# Nanobody edits against a Vibrionales protein-tyrosine-phosphatase

A tyrosine on a helix near the target's C-terminus marks this site, offering the nanobody both hydrogen bonds and a ring to pack against. The target is a protein-tyrosine-phosphatase from Vibrionales.

Target sequence: MDNKRRSILIVCMGNICRSPLAEAVLRQKAQQCGIDLTVESAGTVNFQVGKAPDPKAVFVANQRGLVMSGMRARQICVEDFEKFDFIFASDKANLADLVDICPAEYRYKLSLFLAHSHIGVTEIPDPYQGNVRKFEQVLELIDSGAQDIIEYISKYDQFKESEMRLCVTT

Starting nanobody: EVQLVESGGGLVQPGGSLTLSCAASGSIYWINIMAWYRQAPGKKRELVAGIRSGRITKYMDSVKGRFTISRDNAKNSVYLQMNSLRAEDTAVYYCAAKQGWSGDFQYWGQGTLVTVSS

In silico complex, binder last:
């Protein structure tokens, strides 16, 4: 069967705050778990293209030993929907934008980054123009969601019966 | 909200074939898994076949080699090709869909009856 390296794209609006942090966290967790992943991030808009991540994002990432050097914002393109196996939106507005431009055959790849979150939060708040504490809170949500994603991806090809389990009824 | 509509059920003789279809409509992004379940009279509903996007499939042992599940992602439809049908395959067949990454199937069709009888 296809043993191809899995690939993840994380999307937010500008690709300077949330999605670069999520990229860095996922890359680190994949490395720590020995999981072979390609991880990238992109934005839904073009007016941040070429910019480095937000200085507060870099600051909170550095406090956690996360590497963000060399990252530059880019806008998602149609080719990304074919290229990546999983495409995670940071919030519902980002998801709606992706659904609007995503070819029908690839829409199944789209989901929220926090879709598997057990903490009751399904959207990553936009910390733009917020203080460092806001970025720290966002990073904690990203860390939790990334952990769930890594666990899911590591078992993706094993399609277990537990994923098909029904509630028992009489 | 997702709606599932099955079709293709009917009466068929042992050894015959049927193709079941299930079309999903509504808010159909995030459909992670689509599956066929069946329920014979007096029995619990059981998995027949499931498909995750792409080509990752699972079959119950008794249908392996006879049934083939396939998915058309552009149409958000799933199909069950049933060959070499046996009396034990008689049941109401249900289409089910899991949206997102949650653990339970959220959406179910109303079912289509398959009767295998001479």
């Amino acid at each position: 069967m296809d043993n191809k390296r899995r690939s993840i794209l994380i999307v937010c609006m500008g690709n300077i705050c949330r999605s670069p942090l999520a990229e860095a966290v996922l890359r680190q967790k994949a490395q720590q778990c020995g999981i072979d992943l390609t991880v990238e991030s992109a934005g839904t808009v073009n007016f941040q293209v070429g910019k480095a991540p937000d200085p507060k994002a870099v600051f909170v990432a550095n406090q956690r030993g996360l590497v963000m050097s060399g990252m530059r914002a880019r806008q998602i393109c149609v080719e990304d929907f074919e290229k990546f196996d999983f495409i995670f939106a940071s919030d519902k507005a980002n998801l709606a934008d992706l659904v609007d431009i995503c070819p029908a055959e690839y829409r199944y790849k789209l989901s929220l980054f926090l879709a598997h979150s057990h903490i009751g939060v399904t959207e990553i708040p936009d910390p733009y123009q917020g203080n460092v504490r806001k970025f720290e809170q966002v990073l904690e949500l990203i860390d939790s969601g990334a952990q769930d994603i890594i666990e899911y991806i590591s078992k993706y090809d094993q399609f277990k019966e537990s994923e098909m389990r029904l509630c028992v009824t009489t | 909200e997702v709606q599932l509509v099955e079709s293709g059920g009917g009466l068929v003789q042992p050894g015959g074939s049927l193709t079941l279809s299930c079309a999903a409509s509504g808010s159909i992004y995030w459909i992670n898994i689509m599956a066929w379940y069946r329920q014979a009279p007096g029995k619990k509903r059981e998995l027949v076949a499931g498909i995750r996007s792409g080509r990752i499939t699972k079959y119950m042992d008794s249908v392996k080699g006879r049934f083939t599940i396939s998915r058309d992602n552009a149409k958000n439809s799933v199909y069950l090709q049933m060959n070499s049908l046996r009396a034990e395959d008689t049941a109401v067949y249900y289409c089910a869909a899991k949206q997102g990454w949650s653990g339970d199937f959220q959406y179910w069709g109303q079912g289509t009856l398959v009767t295998v009888s001479s």

That tyrosine is target Tyr156, initially met by CDR2 residues Arg52, Ser53 and Ile56. CDR1 lies against target Val99 and Ser111, while CDR3 reaches target His116 and Tyr152. Every edit is to the binder. All structures and outcomes here are computed predictions, plausible but untested by experiment.

## 1. Ile31 to Val, Ile56 to Leu

Predicted binding after Ile31 to Val and Ile56 to Leu is about the same. Position 31 gives up only a glancing contact with target Tyr108. Leu56 keeps isoleucine's packing against target Tyr156 and Phe159 but loses Asp157, suggesting that a similar hydrophobic side chain serves about equally well. The starting design stays.

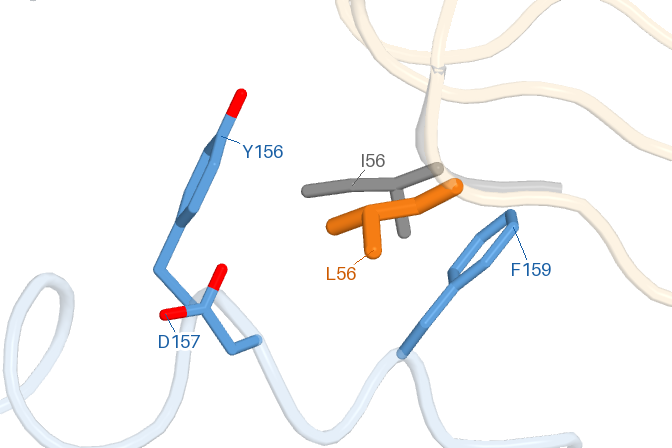
Ile56 to Leu, with the old side chain gray, the new one orange, and target Tyr156, Asp157 and Phe159 blue. Here and below, any dashes link polar atoms that lie close in one sampled model; the text goes by what most predictions agree on, which may be fewer bonds.

## 2. Tyr29 to Ser, Trp30 to Ser, Trp101 to Leu

Once Tyr29 to Ser, Trp30 to Ser and Trp101 to Leu are made, the modelled interaction is undermined. Beforehand, Tyr29 rests on target Val99, Trp30 on target Ser111, and Trp101 among target Phe88, Ala115, His116 and Tyr152. The candidate cannot be placed reliably. Lost aromatic surface is a plausible cause, though no single edit can be blamed.

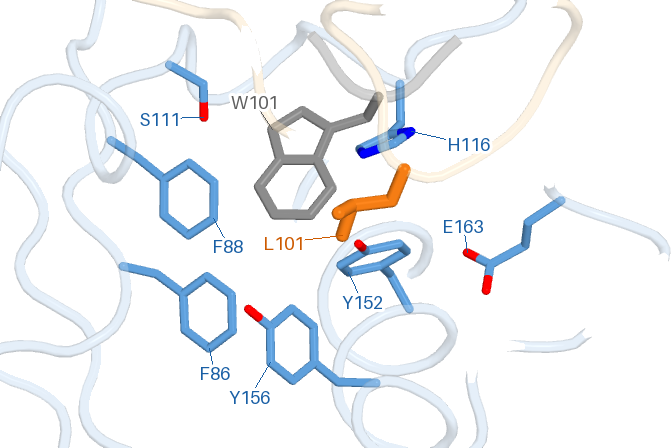
Trp101 to Leu near target Phe88, His116 and Tyr152.

## 3. Gly50 to Tyr, Ile56 to Val, Ser102 to Lys

Gly50 to Tyr, Ile56 to Val and Ser102 to Lys give a predicted regression from the best design so far. Gly50 grazes target Phe159 and Met164, where a ring may not fit. Valine shortens the side chain lying on target Tyr156, Asp157 and Phe159, and lysine adds charge beside target His116. The new contacts are uncertain.

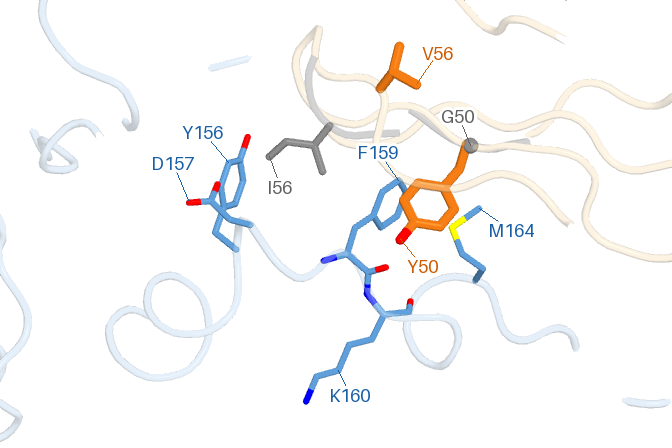
Ile56 to Val and Gly50 to Tyr near target Tyr156, Phe159 and Met164.

## 4. Trp30 to Gly, Ser53 to Asn

After Trp30 to Gly and Ser53 to Asn, the binder is predicted to hold the target more tightly. Position 30 trades packing on target Ser111 for a backbone-to-backbone hydrogen bond with target Arg107, perhaps because glycine lets CDR1 approach closely. Asn53 retains the hydrogen bond to target Tyr156 and adds packing on Tyr108.

Elsewhere, binder Ser102 settles against target His116, binder Asn32 loses its hydrogen bond to target Tyr152, and some packing on target Glu161 and Met164 disappears. Binder Arg55 also approaches the like charge of target Lys4. Both edits carry forward, their separate effects unknown.

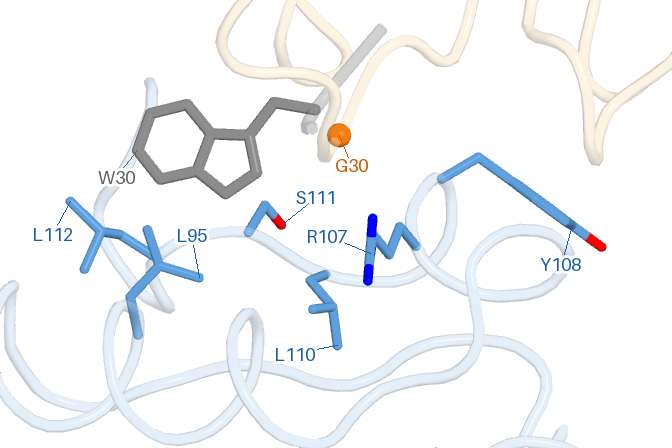
Trp30 to Gly beside target Arg107, Leu110 and Ser111.

## 5. Tyr29 to Arg, Gly100 to Val, Ser102 to Phe

Computed binding after Tyr29 to Arg, Gly100 to Val and Ser102 to Phe is much weaker. Tyr29 covers target Leu95, Val99 and Arg107, a hydrophobic and positive patch that probably suits arginine poorly. Gly100 skims target His116, while Ser102 packs and forms a backbone hydrogen bond there. Larger residues could crowd this spot, but no dependable structure confirms it.

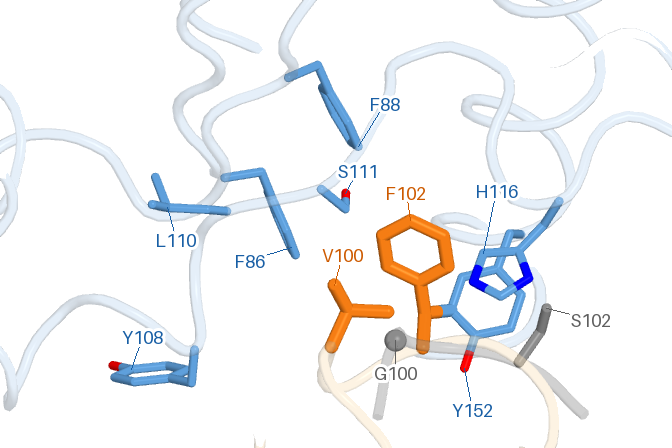
Ser102 to Phe and Gly100 to Val with target Phe88, His116 and Tyr152.

## 6. Gly50 to Tyr, Asn53 to Tyr, Lys58 to Ile

With Gly50 to Tyr, Asn53 to Tyr and Lys58 to Ile in place, the predicted interaction is weakened. Asn53 contacts target Tyr108 and Tyr156, while Lys58 and, faintly, Gly50 meet target Phe159. The candidate's placement is unresolved, but the added rings may overfill the space between CDR2 and the target.

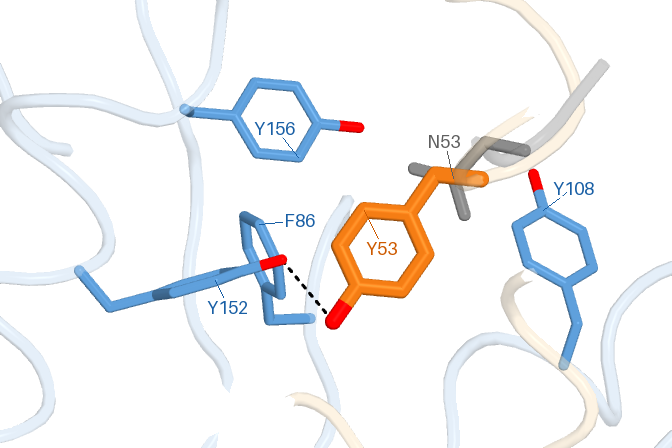
Asn53 to Tyr among target Phe86, Tyr108, Tyr152 and Tyr156.

## 7. Ile56 to Arg, Trp101 to Ser

Ile56 to Arg with Trp101 to Ser is a large predicted step down from the best design so far. Trp101 nestles among target Phe88, His116, Ile149 and Tyr152, a space serine is probably too small to fill. Arginine replaces the compact hydrophobic residue lying on target Tyr156 and Asp157. No trustworthy arrangement emerges.

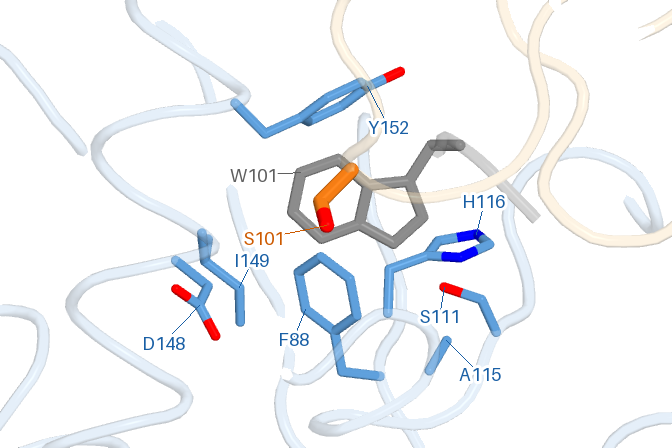
Trp101 to Ser among target Phe88, His116, Ile149 and Tyr152.

## 8. Gln99 to His

After Gln99 to His, the binder is expected to hold the target far more loosely. Gln99 only brushes target His116, and the histidine's position is uncertain, so the contacts do not explain this loss. Glutamine may help shape CDR3.

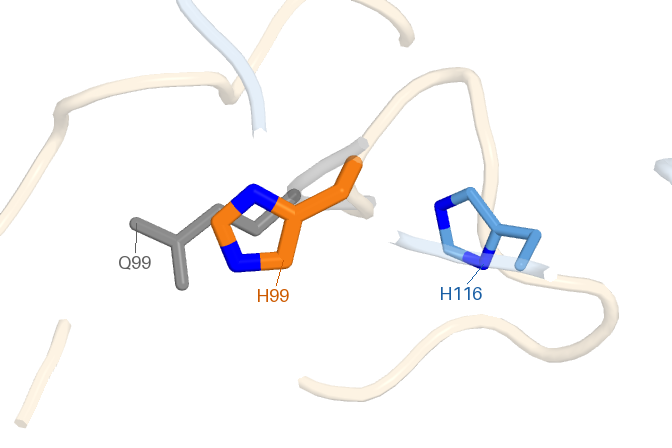
Gln99 to His near target His116.

## 9. Ile51 to Met, Asn53 to Trp, Gln99 to Asn

Modelled binding after Ile51 to Met, Asn53 to Trp and Gln99 to Asn is much weaker. Ile51 hardly meets target Phe159, and Gln99 hardly meets target His116, whereas Asn53 hydrogen-bonds to target Tyr156. Tryptophan may be too bulky there, or replacing Gln99 may again be costly. Without a reliable complex, both remain conjectures.

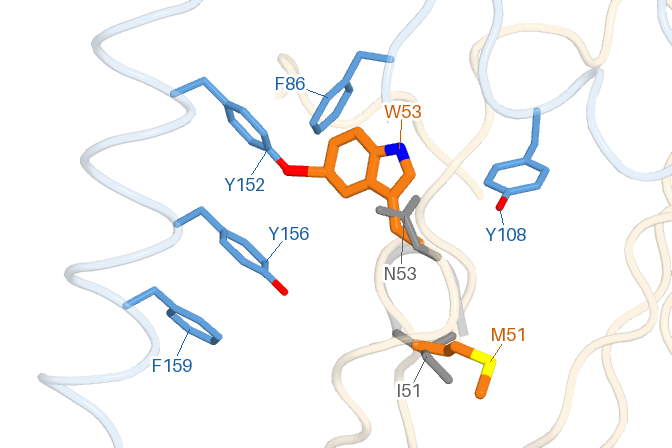
Asn53 to Trp and Ile51 to Met with target Tyr108, Tyr156 and Phe159.

## 10. Arg52 to Leu, Lys58 to Arg

Once Arg52 to Leu and Lys58 to Arg are made, the computed interaction is severely undermined. Arg52 forms a salt bridge with target Glu163 and hydrogen-bonds to target Tyr152 and the backbone of Tyr156 and Gln158. Both original residues pack on target Phe159. The new geometry is unclear, but leucine's side chain cannot supply those polar bonds, a likelier cause than the charge-preserving edit at 58.

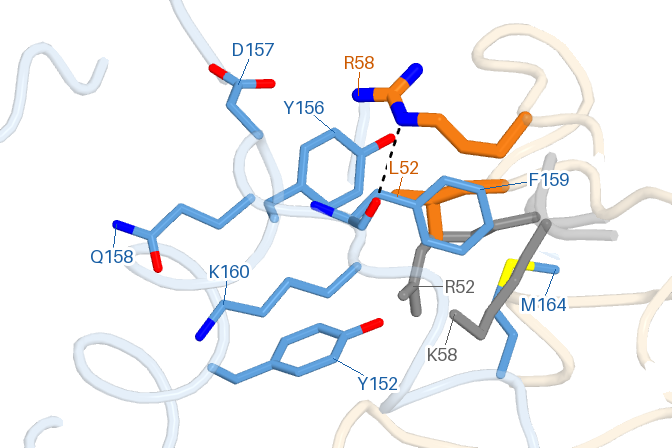
Arg52 to Leu and Lys58 to Arg with target Tyr152, Tyr156, Gln158 and Phe159.

## 11. Tyr29 to Phe, Ile56 to Thr, Trp101 to Arg

Tyr29 to Phe, Ile56 to Thr and Trp101 to Arg amount to a steep predicted regression. Position 29, previously on target Leu95, Val99 and Arg107, loses a hydroxyl, and position 56, on target Tyr156 and Asp157, becomes smaller and more polar. Arginine at 101 could bury a charge beside target Phe88 and Ile149, though its actual placement is unknown.

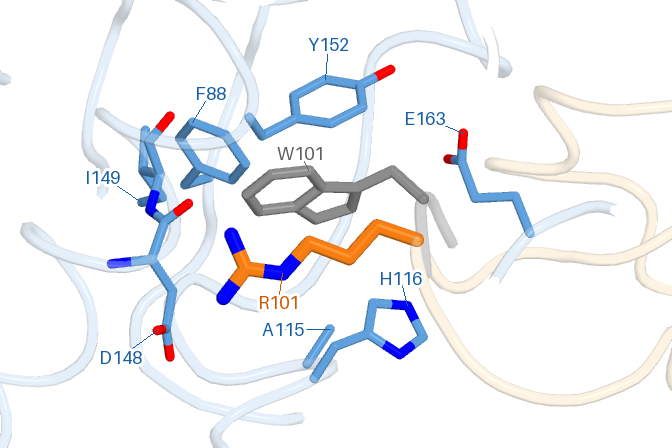
Trp101 to Arg near target Phe88, Ile149 and Tyr152.

## 12. Asn53 to Met

After Asn53 to Met, the binder is predicted to hold on about as tightly as the best design so far. Methionine gives up the hydrogen bond to target Tyr156 but packs on both it and Tyr108, and binder Asp104 gains contact with target Cys167. Packing apparently can stand in for the polar bond. Asn53 stays.

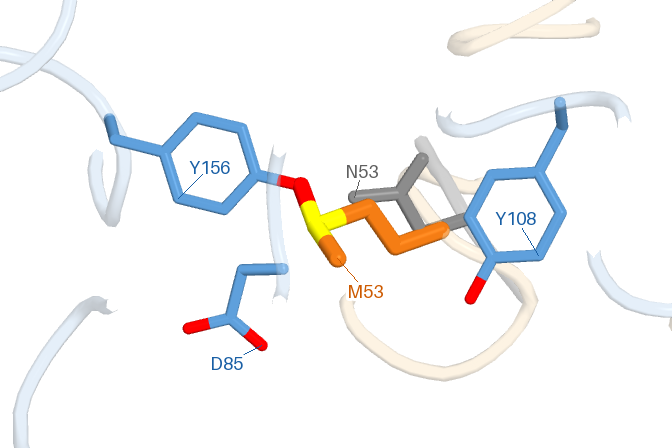
Asn53 to Met beside target Asp85, Tyr108 and Tyr156.

## 13. Ile28 to Trp, Ile31 to Val

Expected binding after Ile28 to Trp and Ile31 to Val is essentially unchanged. Before and after, position 28 only skirts target Arg107 and position 31 target Tyr108, which may explain their tolerance. Binder Lys98 picks up packing on target Glu163 without evident benefit. Neither edit is kept.

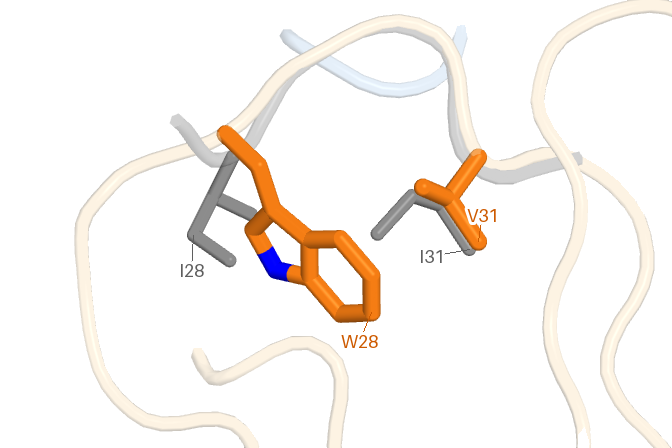
Ile28 to Trp and Ile31 to Val, with no target residue near enough to draw.

## 14. Thr57 to Phe

Once Thr57 to Phe is made, the predicted interaction is greatly weakened. Thr57 has only marginal contact with target Phe159, and the candidate has no well-defined binding position. Contacts do not account for the result; the large ring might distort CDR2.

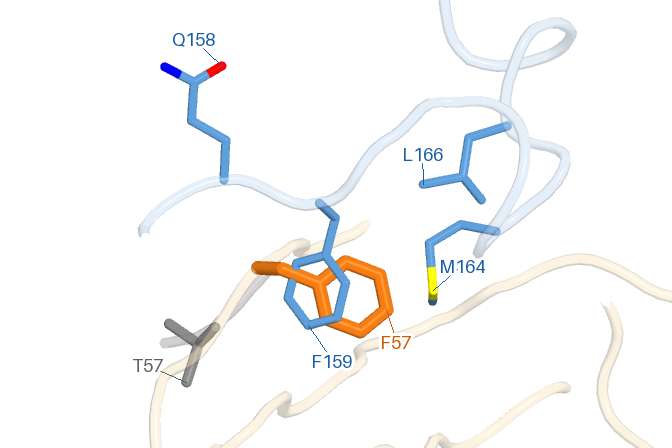
Thr57 to Phe near target Gln158, Phe159, Met164 and Leu166.

## 15. Gly30 to Ile, Lys98 to Ala

Gly30 to Ile with Lys98 to Ala is a major predicted setback from the best design so far. Gly30 bonds backbone to backbone with target Arg107, an approach that a branched side chain could obstruct. Lys98 only lightly meets target Glu163 but could support CDR3. The new contacts cannot be established, and either edit may be responsible.

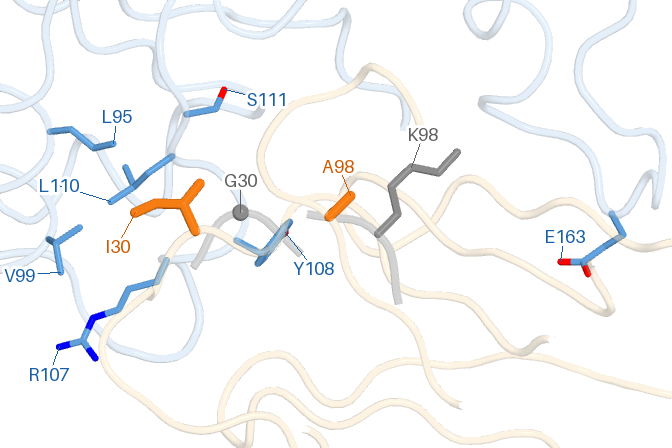
Gly30 to Ile and Lys98 to Ala with target Arg107, Leu110 and Glu163.

## 16. Ile33 to Val

After Ile33 to Val, the binder is predicted to grip the target far more tightly. Both residues pack on target Phe159, and the differences appear elsewhere. Binder Trp101 gains a hydrogen bond to the backbone of target Leu112, binder Ala74 meets target Ala104, and binder Arg52 loses its hydrogen bond to target Tyr152. Trimming one carbon may let the whole nanobody seat better. Val33 carries forward.

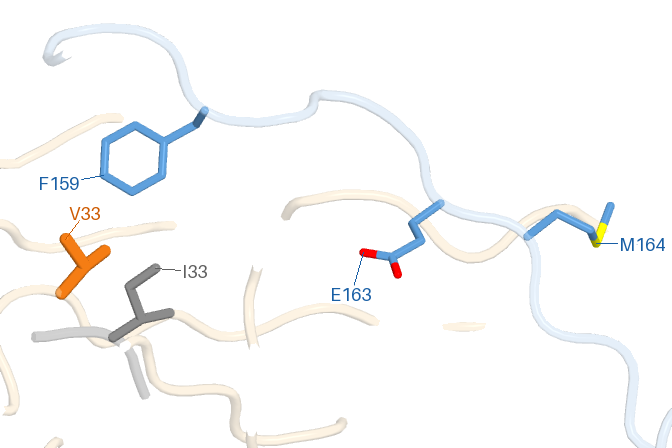
Ile33 to Val beside target Phe159, Glu163 and Met164.

## 17. Val33 to Met, Trp101 to Asn

Predicted binding after Val33 to Met and Trp101 to Asn is much weaker. Trp101 lies among target Phe88, Leu114, His116, Asp148, Ile149 and Tyr152, and hydrogen-bonds to the target backbone at Leu112 and Phe113. Asparagine probably cannot span this pocket, while methionine lengthens the side chain facing target Phe159. The resulting complex is too uncertain to interpret.

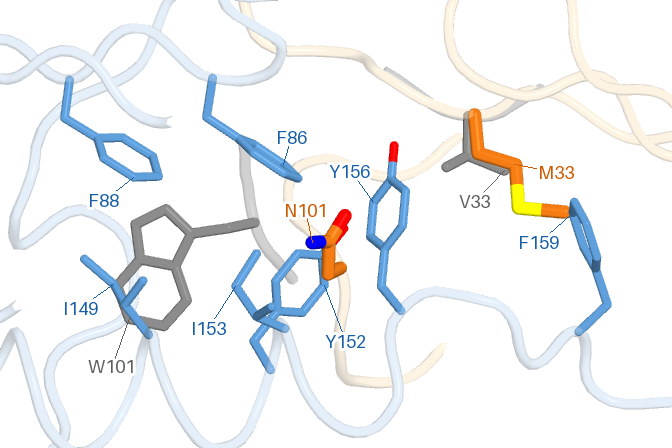
Trp101 to Asn and Val33 to Met with target Phe88, Ile149, Tyr152 and Phe159.

## 18. Asn53 to Leu, Gly103 to Trp, Gln106 to His

Once Asn53 to Leu, Gly103 to Trp and Gln106 to His are made, the modelled interaction is strengthened. Leu53 keeps packing on target Tyr156 and adds Arg6 and Asp85; asparagine's side-chain hydrogen bond goes, but the backbone bonds to target Tyr108 and Tyr156. Where Gly103 merely grazes target Lys160, tryptophan spreads across the target helix at Glu151, Tyr152 and Lys155. Position 106 loses a faint contact with target His116. Broader packing plausibly explains the gain, although no edit is isolated. All three are kept.

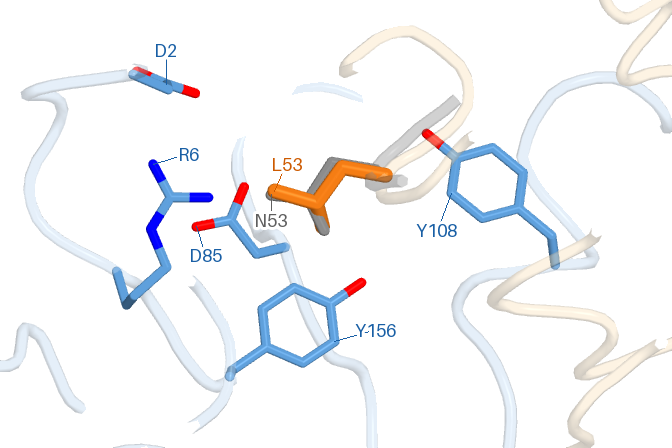
Asn53 to Leu among target Arg6, Asp85, Tyr108 and Tyr156.

## The best design and what the target favors

Candidate 18 is the best overall, with far better predicted binding than the start. It carries Trp30 to Gly, Ile33 to Val, Ser53 to Leu, Gly103 to Trp and Gln106 to His, and its interface is modelled with confidence.

Final sequence: EVQLVESGGGLVQPGGSLTLSCAASGSIYGINVMAWYRQAPGKKRELVAGIRLGRITKYMDSVKGRFTISRDNAKNSVYLQMNSLRAEDTAVYYCAAKQGWSWDFHYWGQGTLVTVSS

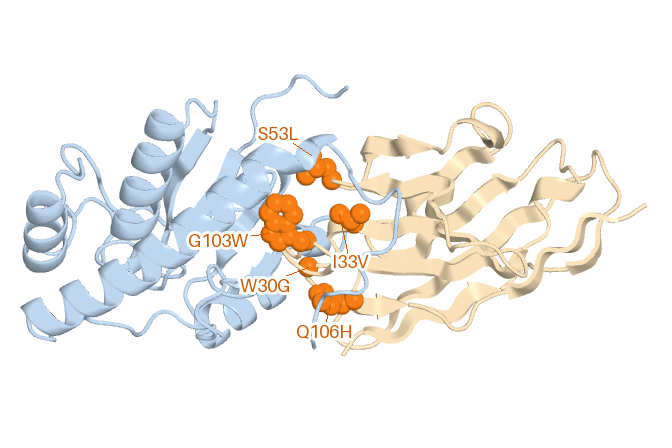
The whole final complex, target pale blue and binder pale orange, with side chains that differ from the start as orange spheres.

In CDR3, the predictions favor tryptophan at 101, combining a broad ring against target Phe88, Ile149 and Tyr152 with hydrogen bonding to the target backbone. Every candidate replacing it fares worse, though always with accompanying edits. Another tryptophan at 103 appears to suit the adjoining helix surface.

In CDR1, they favor Tyr29 against target Leu95 and Val99, glycine at 30 for close backbone pairing, and compact valine at 33 against target Phe159, the only gain traced to a single edit. In CDR2, they favor Arg52, which packs on target Tyr156 and Phe159 and ends in a salt bridge with target Asp157. Position 53 accommodates medium-sized asparagine, methionine or leucine.

The predictions argue against candidates with aromatic rings at binder positions 50 or 53, or added bulk at 100 and 102, although that evidence comes from combined edits. They also favor leaving Thr57 and Gln99 alone: a single edit at either sharply weakens predicted binding, despite little direct contact beforehand.